Student: The target is an acetyltransferase from Levilactobacillus spicheri.

Target sequence: MSLTEAPGRLTIVENDQLLASLHYLTLADDTWVLEQIFVRPSQSTDLAVQLLKRFTSLANAAAVPVKLLDPYAKTYFATYPVLDHLADHQLPVRGPGAVRPVD

Starting nanobody: DVQLQESGGGLVQAGGSLRLSCAASGSISSLDIIGWWRQAPGKEREFVARITRSGSIKLADSVKGRFTISIDSAENTLALQMNRLKPEDTAVYYCFAIRSRVYWGQGTQVTVSS

Modelled complex:
């Protein structure tokens, strides 16, 4: 099982079968928009968490504002406020990447 | 995999200047983002500056007007020009890059004495 990346897409693939994916796009003002997360019905939601952790690492290192559209991601980041610059009606969160899971 | 090597750190008096460089193992033009973070003694890492593939630049508020970030395509290096340095700028400076994941250099020490 390997995590692969393309522009705006993170995927988990096993034996040429897509198991999960996270799709995001970059706006002209460098805001990243997390659009959708898919997990194959037979797979654990742990795959979504793996994708969200990678996305967080990328977005925080890039110091970009993030907007969330995907409902699972909204719940995840409400529970684990680890994005440094969550743009959607929240106070700015500052800190060293994904090391602050409760803020 | 992307390998990153910083250089240009050192000791400088307050008000002085330094220029950091970061060499990348492969074309910088193929990276999504390249830039700098720093970590002062006893503090968490702090974002400094980055350039996106489209050429968009972001600088931390604490360094705006004093630091300039640039890419030298011919030398395949990232540069950070640091002017009007303050003791508060003392830190280990890390080059970072994003393509499929975050890659980090080993860091270069910058020390600004008063």
């Amino acid at each position: 099982m390997s995590l692969t990346e393309a522009p705006g897409r993170l995927t988990i693939v096993e034996n040429d079968q897509l198991l999960a994916s996270l799709h995001y796009l970059t706006l002209a003002d460098d805001t990243w928009v997390l659009e959708q997360i898919f997990v194959r019905p037979s797979q654990s939601t742990d795959l979504a968490v793996q994708l969200l952790k990678r996305f967080t690492s990328l977005a925080n290192a890039a110091a970009v504002p993030v907007k969330l559209l995907d409902p699972y991601a909204k719940t995840y980041f409400a529970t684990y406020p680890v994005l440094d610059h969550l743009a959607d009606h929240q106070l700015p969160v500052r800190g060293p990447g994904a090391v602050r899971p409760v803020d | 995999d992307v390998q990153l090597q910083e250089s240009g750190g050192g000791l400088v008096q307050a008000g002085g200047s330094l220029r950091l460089s970061c060499a990348a193992s492969g074309s910088i033009s193929s990276l999504d983002i390249i830039g700098w973070w720093r970590q002062a003694p006893g503090k968490e890492r702090e974002f400094v500056a980055r350039i996106t593939r489209s050429g968009s630049i972001k600088l931390a508020d604490s360094v705006k007007g004093r630091f300039t970030i640039s890419i030298d395509s011919a030398e395949n290096t990232l540069a950070l020009q640091m002017n009007r340095l303050k003791p508060e700028d003392t830190a280990v400076y890390y080059c970072f890059a994003i393509r499929s994941r975050v890659y980090w250099g080993q860091g270069t020490q910058v020390t600004v004495s008063s």

Binding and structures here are computed predictions, with no assay behind them.

Numbering sequentially along each chain, the first step pairs Ser56Gly in the nanobody's CDR2 with Phe96Gly in CDR3. Ser56 hydrogen-bonds to target Asp30, and Phe96 rests against target Ala61. What happens?

Tutor: The pair is predicted to be deleterious and is dropped. No reliable binding arrangement emerges. Glycine removes both side chains and may loosen the loops, but neither edit can be blamed alone.

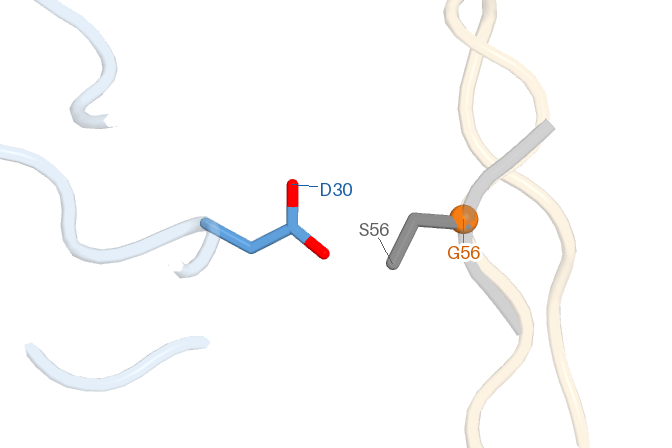
Ser56Gly near target Asp30, overlaid on the earlier pose, with the old side chain gray, the new residue orange and target residues blue. In every panel, a dashed line is a polar contact in that particular model; the description keeps to bonds found in a majority of the models.

Student: What about Ile98Met? This CDR3 isoleucine packs against target Leu58, Ala61 and Ala62.

Tutor: It is predicted to be deleterious, leaving the pose uncertain. That hydrophobic helix surface probably suits a compact, branched side chain better than a flexible one.

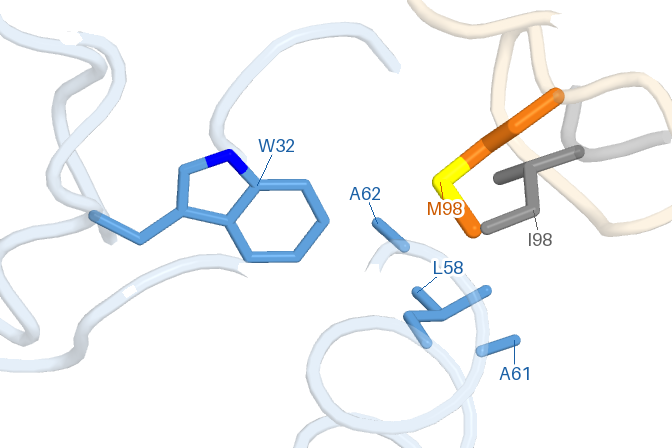
Ile98Met with target Trp32, Leu58, Ala61 and Ala62.

Student: In CDR1, Asp32 has no consistent target contact. How does Asp32Gln fare?

Tutor: This edit is predicted to be beneficial and is kept. Glutamine hydrogen-bonds to target Tyr24 and lies against target Trp32. Its longer, uncharged side chain seems suited to reaching these aromatic residues.

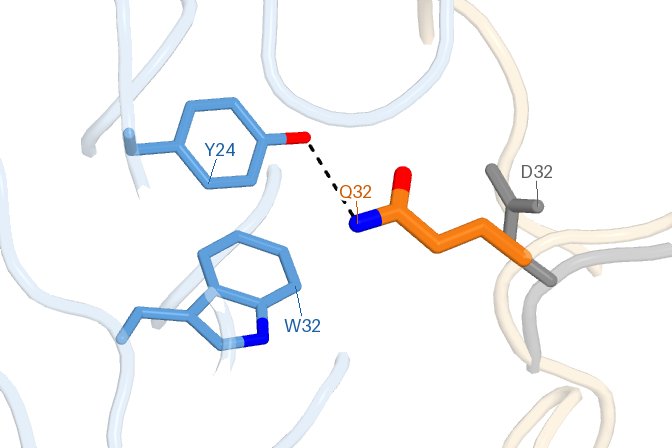
Asp32Gln with target Tyr24 and Trp32.

Student: And Arg53Lys, where the CDR2 arginine only grazes target Pro7?

Tutor: The prediction is neutral, so Arg53 stays. Lysine makes no lasting contact, but it keeps the charge and there was probably little to lose.

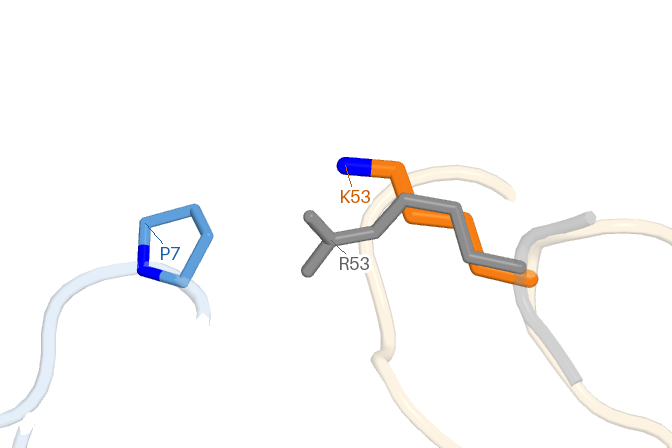
Arg53Lys near target Pro7.

Student: Suppose Ser56Tyr and Ile98Tyr come together, replacing the hydrogen bond to target Asp30 and the packing on the target helix?

Tutor: They are predicted to be strongly deleterious, with no dependable pose. Tyrosine may be too bulky at binder position 98, though this step cannot separate the edits.

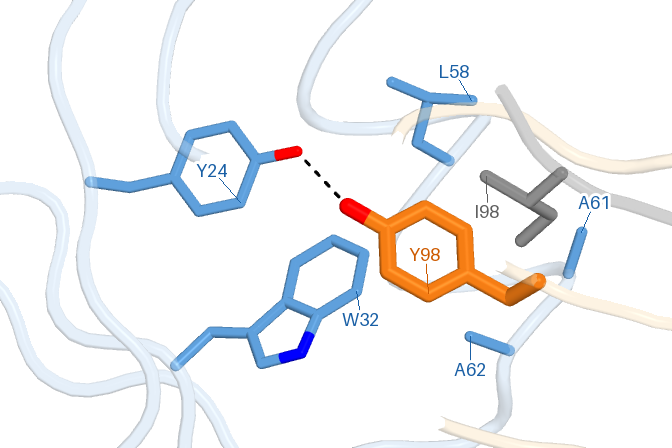
Ile98Tyr with target Tyr24, Trp32, Leu58, Ala61 and Ala62.

Student: CDR3's Arg99 just brushes target Glu5. What does Arg99Leu do?

Tutor: It is predicted to be beneficial, and joins Gln32 in the best design so far. Leucine has no steady partner on the target, so the contacts don't explain the gain.

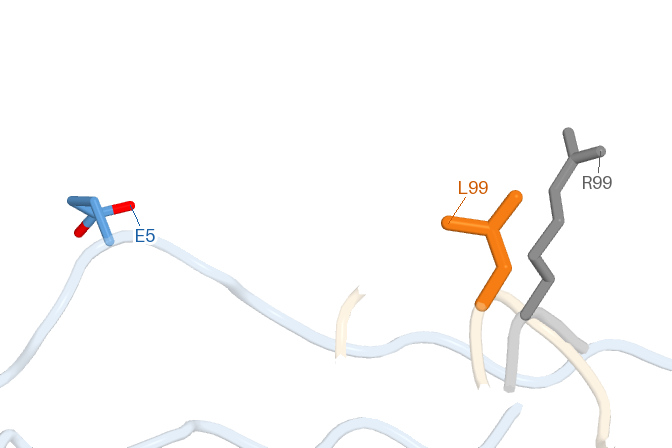
Arg99Leu near target Glu5.

Student: What if Gln32Glu replaces the glutamine that touches target Tyr24 and Trp32?

Tutor: The predicted effect is strongly deleterious, and the pose becomes unreliable. Glutamate has nearly the same shape, but is charged and cannot donate a hydrogen bond. Since glutamine also outdoes aspartate, this site appears to disfavor acids.

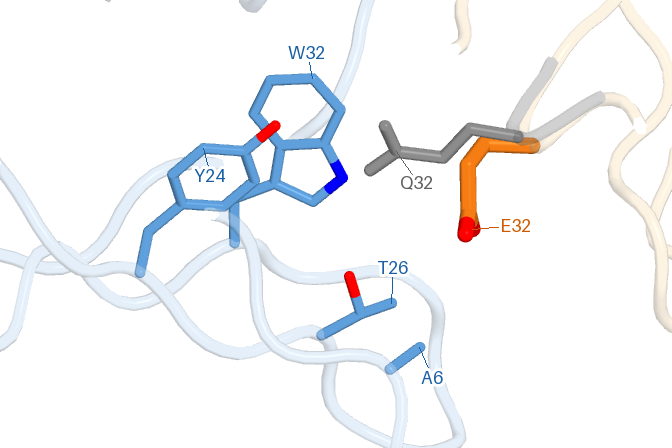
Gln32Glu overlaid on the earlier pose, with target Ala6, Tyr24, Thr26 and Trp32.

Student: Ser100 in CDR3 makes a backbone hydrogen bond to target Arg54. How about Ser100Glu?

Tutor: That is predicted to be strongly deleterious, with no convincing placement of the nanobody. A nearby arginine might seem to invite an acid, but the existing bond involves backbone, and a long, charged side chain may not fit this part of the loop.

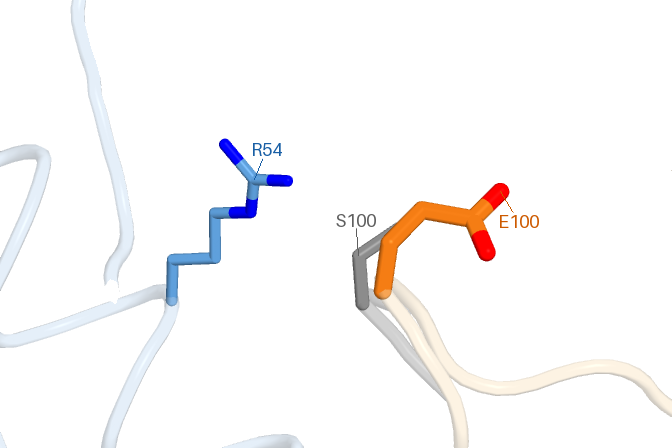
Ser100Glu overlaid on the earlier pose, near target Arg54.

Student: And Ile98Asp, at the residue covering target Leu58, Ala61 and Ala62?

Tutor: Aspartate is predicted to be strongly deleterious and yields no trustworthy pose. Burying a charge against nonpolar side chains would cost it its water without supplying a partner.

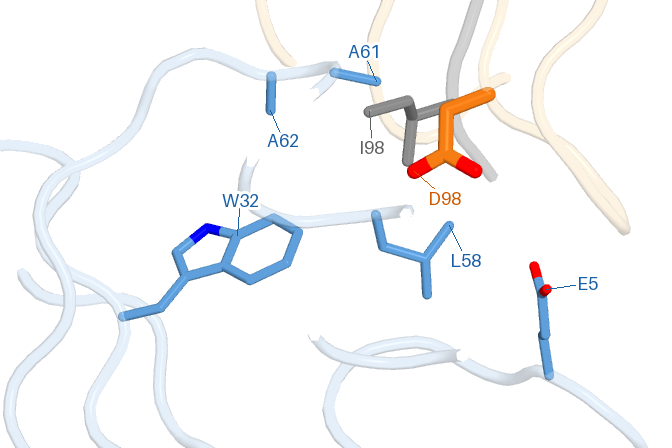
Ile98Asp with target Glu5, Trp32, Leu58, Ala61 and Ala62.

Student: The nanobody's Ser54, in CDR2, lightly touches target Asp30. Does Ser54Asn matter?

Tutor: It is predicted to be neutral and is not carried forward. Asparagine makes the same faint contact, suggesting that either small polar residue fits.

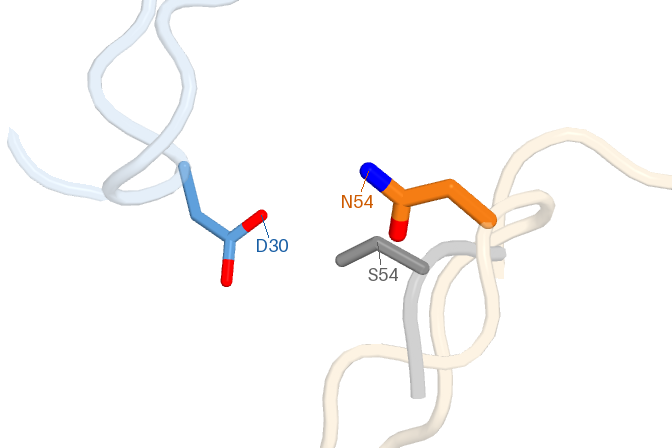
Ser54Asn near target Asp30.

Student: Nearby Thr52 also only skims target Asp30. What comes of Thr52Ile?

Tutor: A strongly deleterious effect is predicted. Isoleucine does pack against Asp30, but it likely crowds the carboxylate with nonpolar atoms where threonine offered a hydroxyl. More contact need not help.

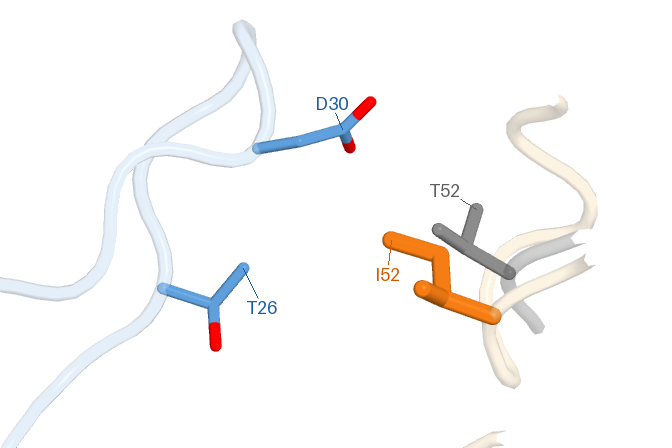
Thr52Ile with target Thr26 and Asp30.

Student: How does Ser56Thr do, given serine's hydrogen bond to target Asp30?

Tutor: This one is predicted to be neutral, so serine remains. Threonine packs against Asp30 instead of hydrogen-bonding, apparently an even trade.

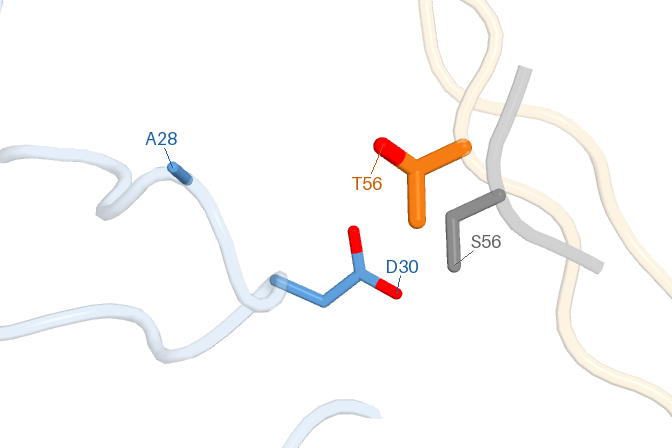
Ser56Thr with target Ala28 and Asp30.

Student: Now Ser56Arg comes with Leu99Phe. The serine bonds to target Asp30, while the leucine has no regular contact.

Tutor: Together they are predicted to be beneficial, and both are kept. Arg56 forms a salt bridge with target Asp30, packs against Asp29 and Asp30, and hydrogen-bonds to the Ala28 backbone. Phe99 settles on target Pro7, as does the binder's Gln32. The hydrogen bond to the target's Ala63 backbone passes from binder Lys58 to Arg50. A positive charge suits an acidic loop and an aromatic ring suits proline, so either edit could contribute.

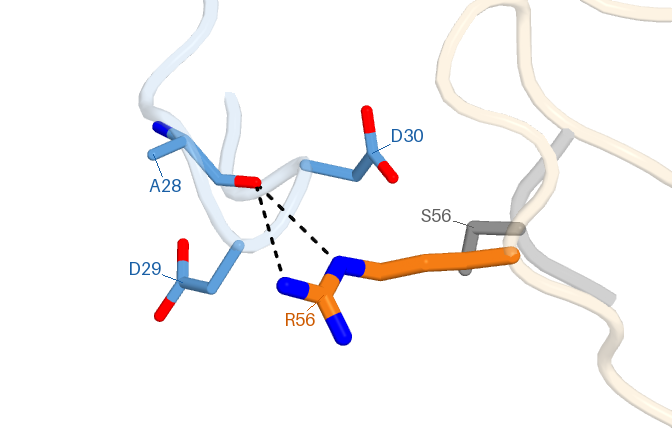
Ser56Arg with target Ala28, Asp29 and Asp30.

Student: With Phe99 resting on target Pro7, what does Phe99Met do?

Tutor: The swap is predicted to be deleterious. Methionine only grazes target Tyr24 and Leu58, and the binder's Ser100 loses contacts it has by now made with target Glu5 and Ala6. The flat ring may help seat this stretch of CDR3.

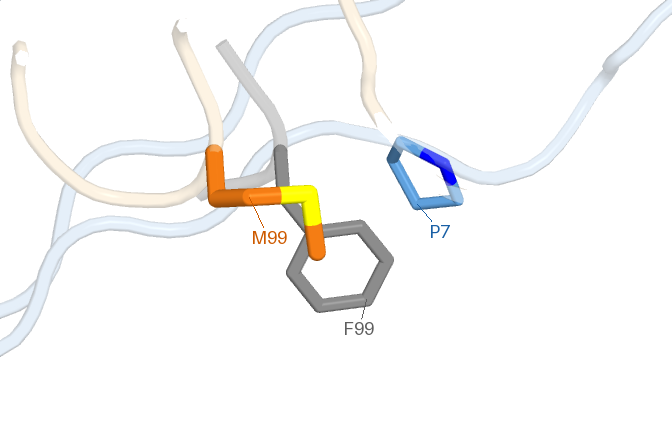
Phe99Met near target Pro7.

Student: What about Arg56Leu with Phe99Trp? Arginine engages the target's Ala28, Asp29 and Asp30, and phenylalanine its Pro7.

Tutor: The combination is predicted to be neutral, leaving the best design so far unchanged. Leucine still packs on both aspartates but loses the salt bridge and hydrogen bond, while tryptophan covers target Glu5 as well as Pro7. A loss and a gain may cancel.

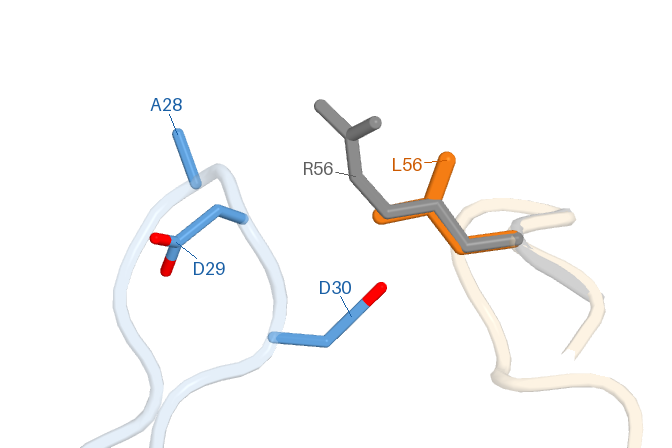
Arg56Leu with target Ala28, Asp29 and Asp30.

Student: And Arg56Val, replacing the same arginine at the target's acidic loop?

Tutor: Valine is predicted to be deleterious. It reaches only Asp30, and hydrogen bonds from binder Ser54 to target Asp30 and binder Ser100 to target Glu5 disappear. A short, nonpolar side chain seems a poor substitute for arginine's reach and charge.

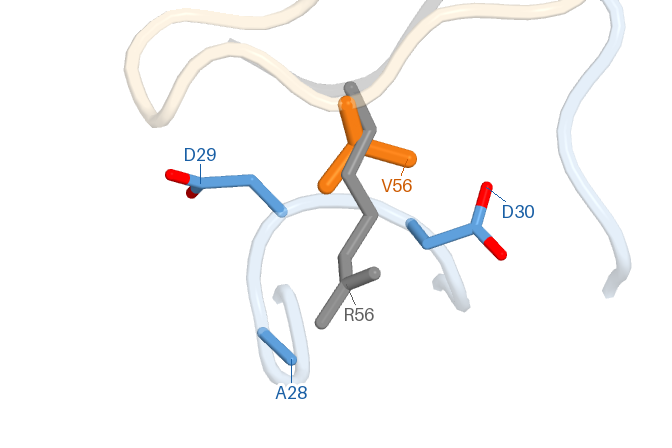
Arg56Val with target Ala28, Asp29 and Asp30.

Student: What if Arg56Leu alone replaces that salt-bridging arginine?

Tutor: Alone, it is predicted to be deleterious. Packing on target Asp29 and Asp30 survives, so the lost polar contacts probably matter. This also suggests that Trp99 compensated in the earlier pair, although tryptophan is untested alongside Arg56.

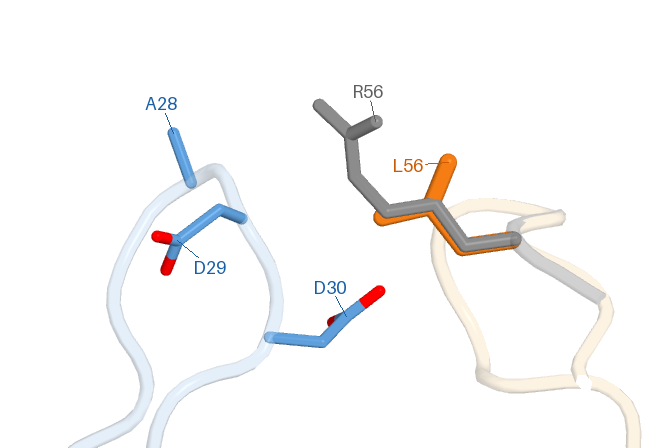
Arg56Leu on its own, with target Ala28, Asp29 and Asp30.

Student: Ser100 now hydrogen-bonds to target Glu5 and packs on Glu5 and Ala6. How does Ser100Gly fare?

Tutor: It is predicted to be strongly beneficial and is kept. Glycine only brushes target Glu5, Ala6, Pro7, Leu10, Tyr24 and Leu58. Elsewhere, binder Arg50 gains packing on target Ala63, and binder Val102 loses it on target Ala61. These contacts hardly explain so large a gain. Glycine may let the loop bend or sit closer, which would also fit the result with glutamate.

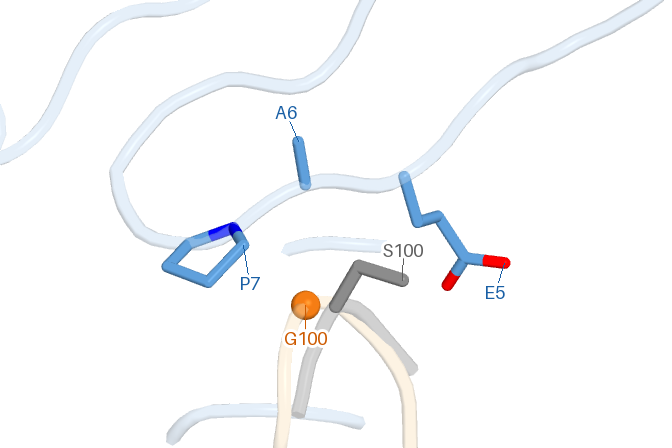
Ser100Gly with target Glu5, Ala6 and Pro7.

Student: Which design is best overall?

Tutor: The one carrying Asp32Gln, Ser56Arg, Arg99Phe and Ser100Gly. It is predicted to bind far better than the starting nanobody, with a confidently modelled interface.

Final sequence: DVQLQESGGGLVQAGGSLRLSCAASGSISSLQIIGWWRQAPGKEREFVARITRSGRIKLADSVKGRFTISIDSAENTLALQMNRLKPEDTAVYYCFAIFGRVYWGQGTQVTVSS

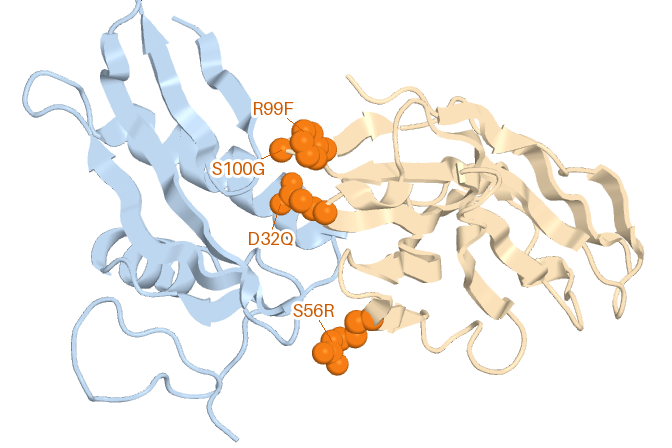
The final complex, with the target pale blue, the binder pale orange and side chains that differ from the start as orange spheres.

Student: So what does this target want from a binder?

Tutor: The predictions favor nonpolar cover for the target's Leu58 and Ala61 to Ala63. Binder Ile98 is central, and every replacement tried there fares worse. Ile33, Trp37, Phe47, Phe96 and Val102 surround it in the model, while Trp37 and Arg50 hydrogen-bond to the target backbone, though none of these is tested singly.

At the target's Asp29 and Asp30, they favor arginine at binder position 56, with small polar residues at 52 and 54. Near target Pro7, Tyr24 and Trp32, they favor uncharged glutamine at binder position 32, an aromatic ring at 99 and glycine at 100. They weigh against acids at binder positions 32, 98 and 100, isoleucine at 52, and trading Arg56 for leucine or valine alone.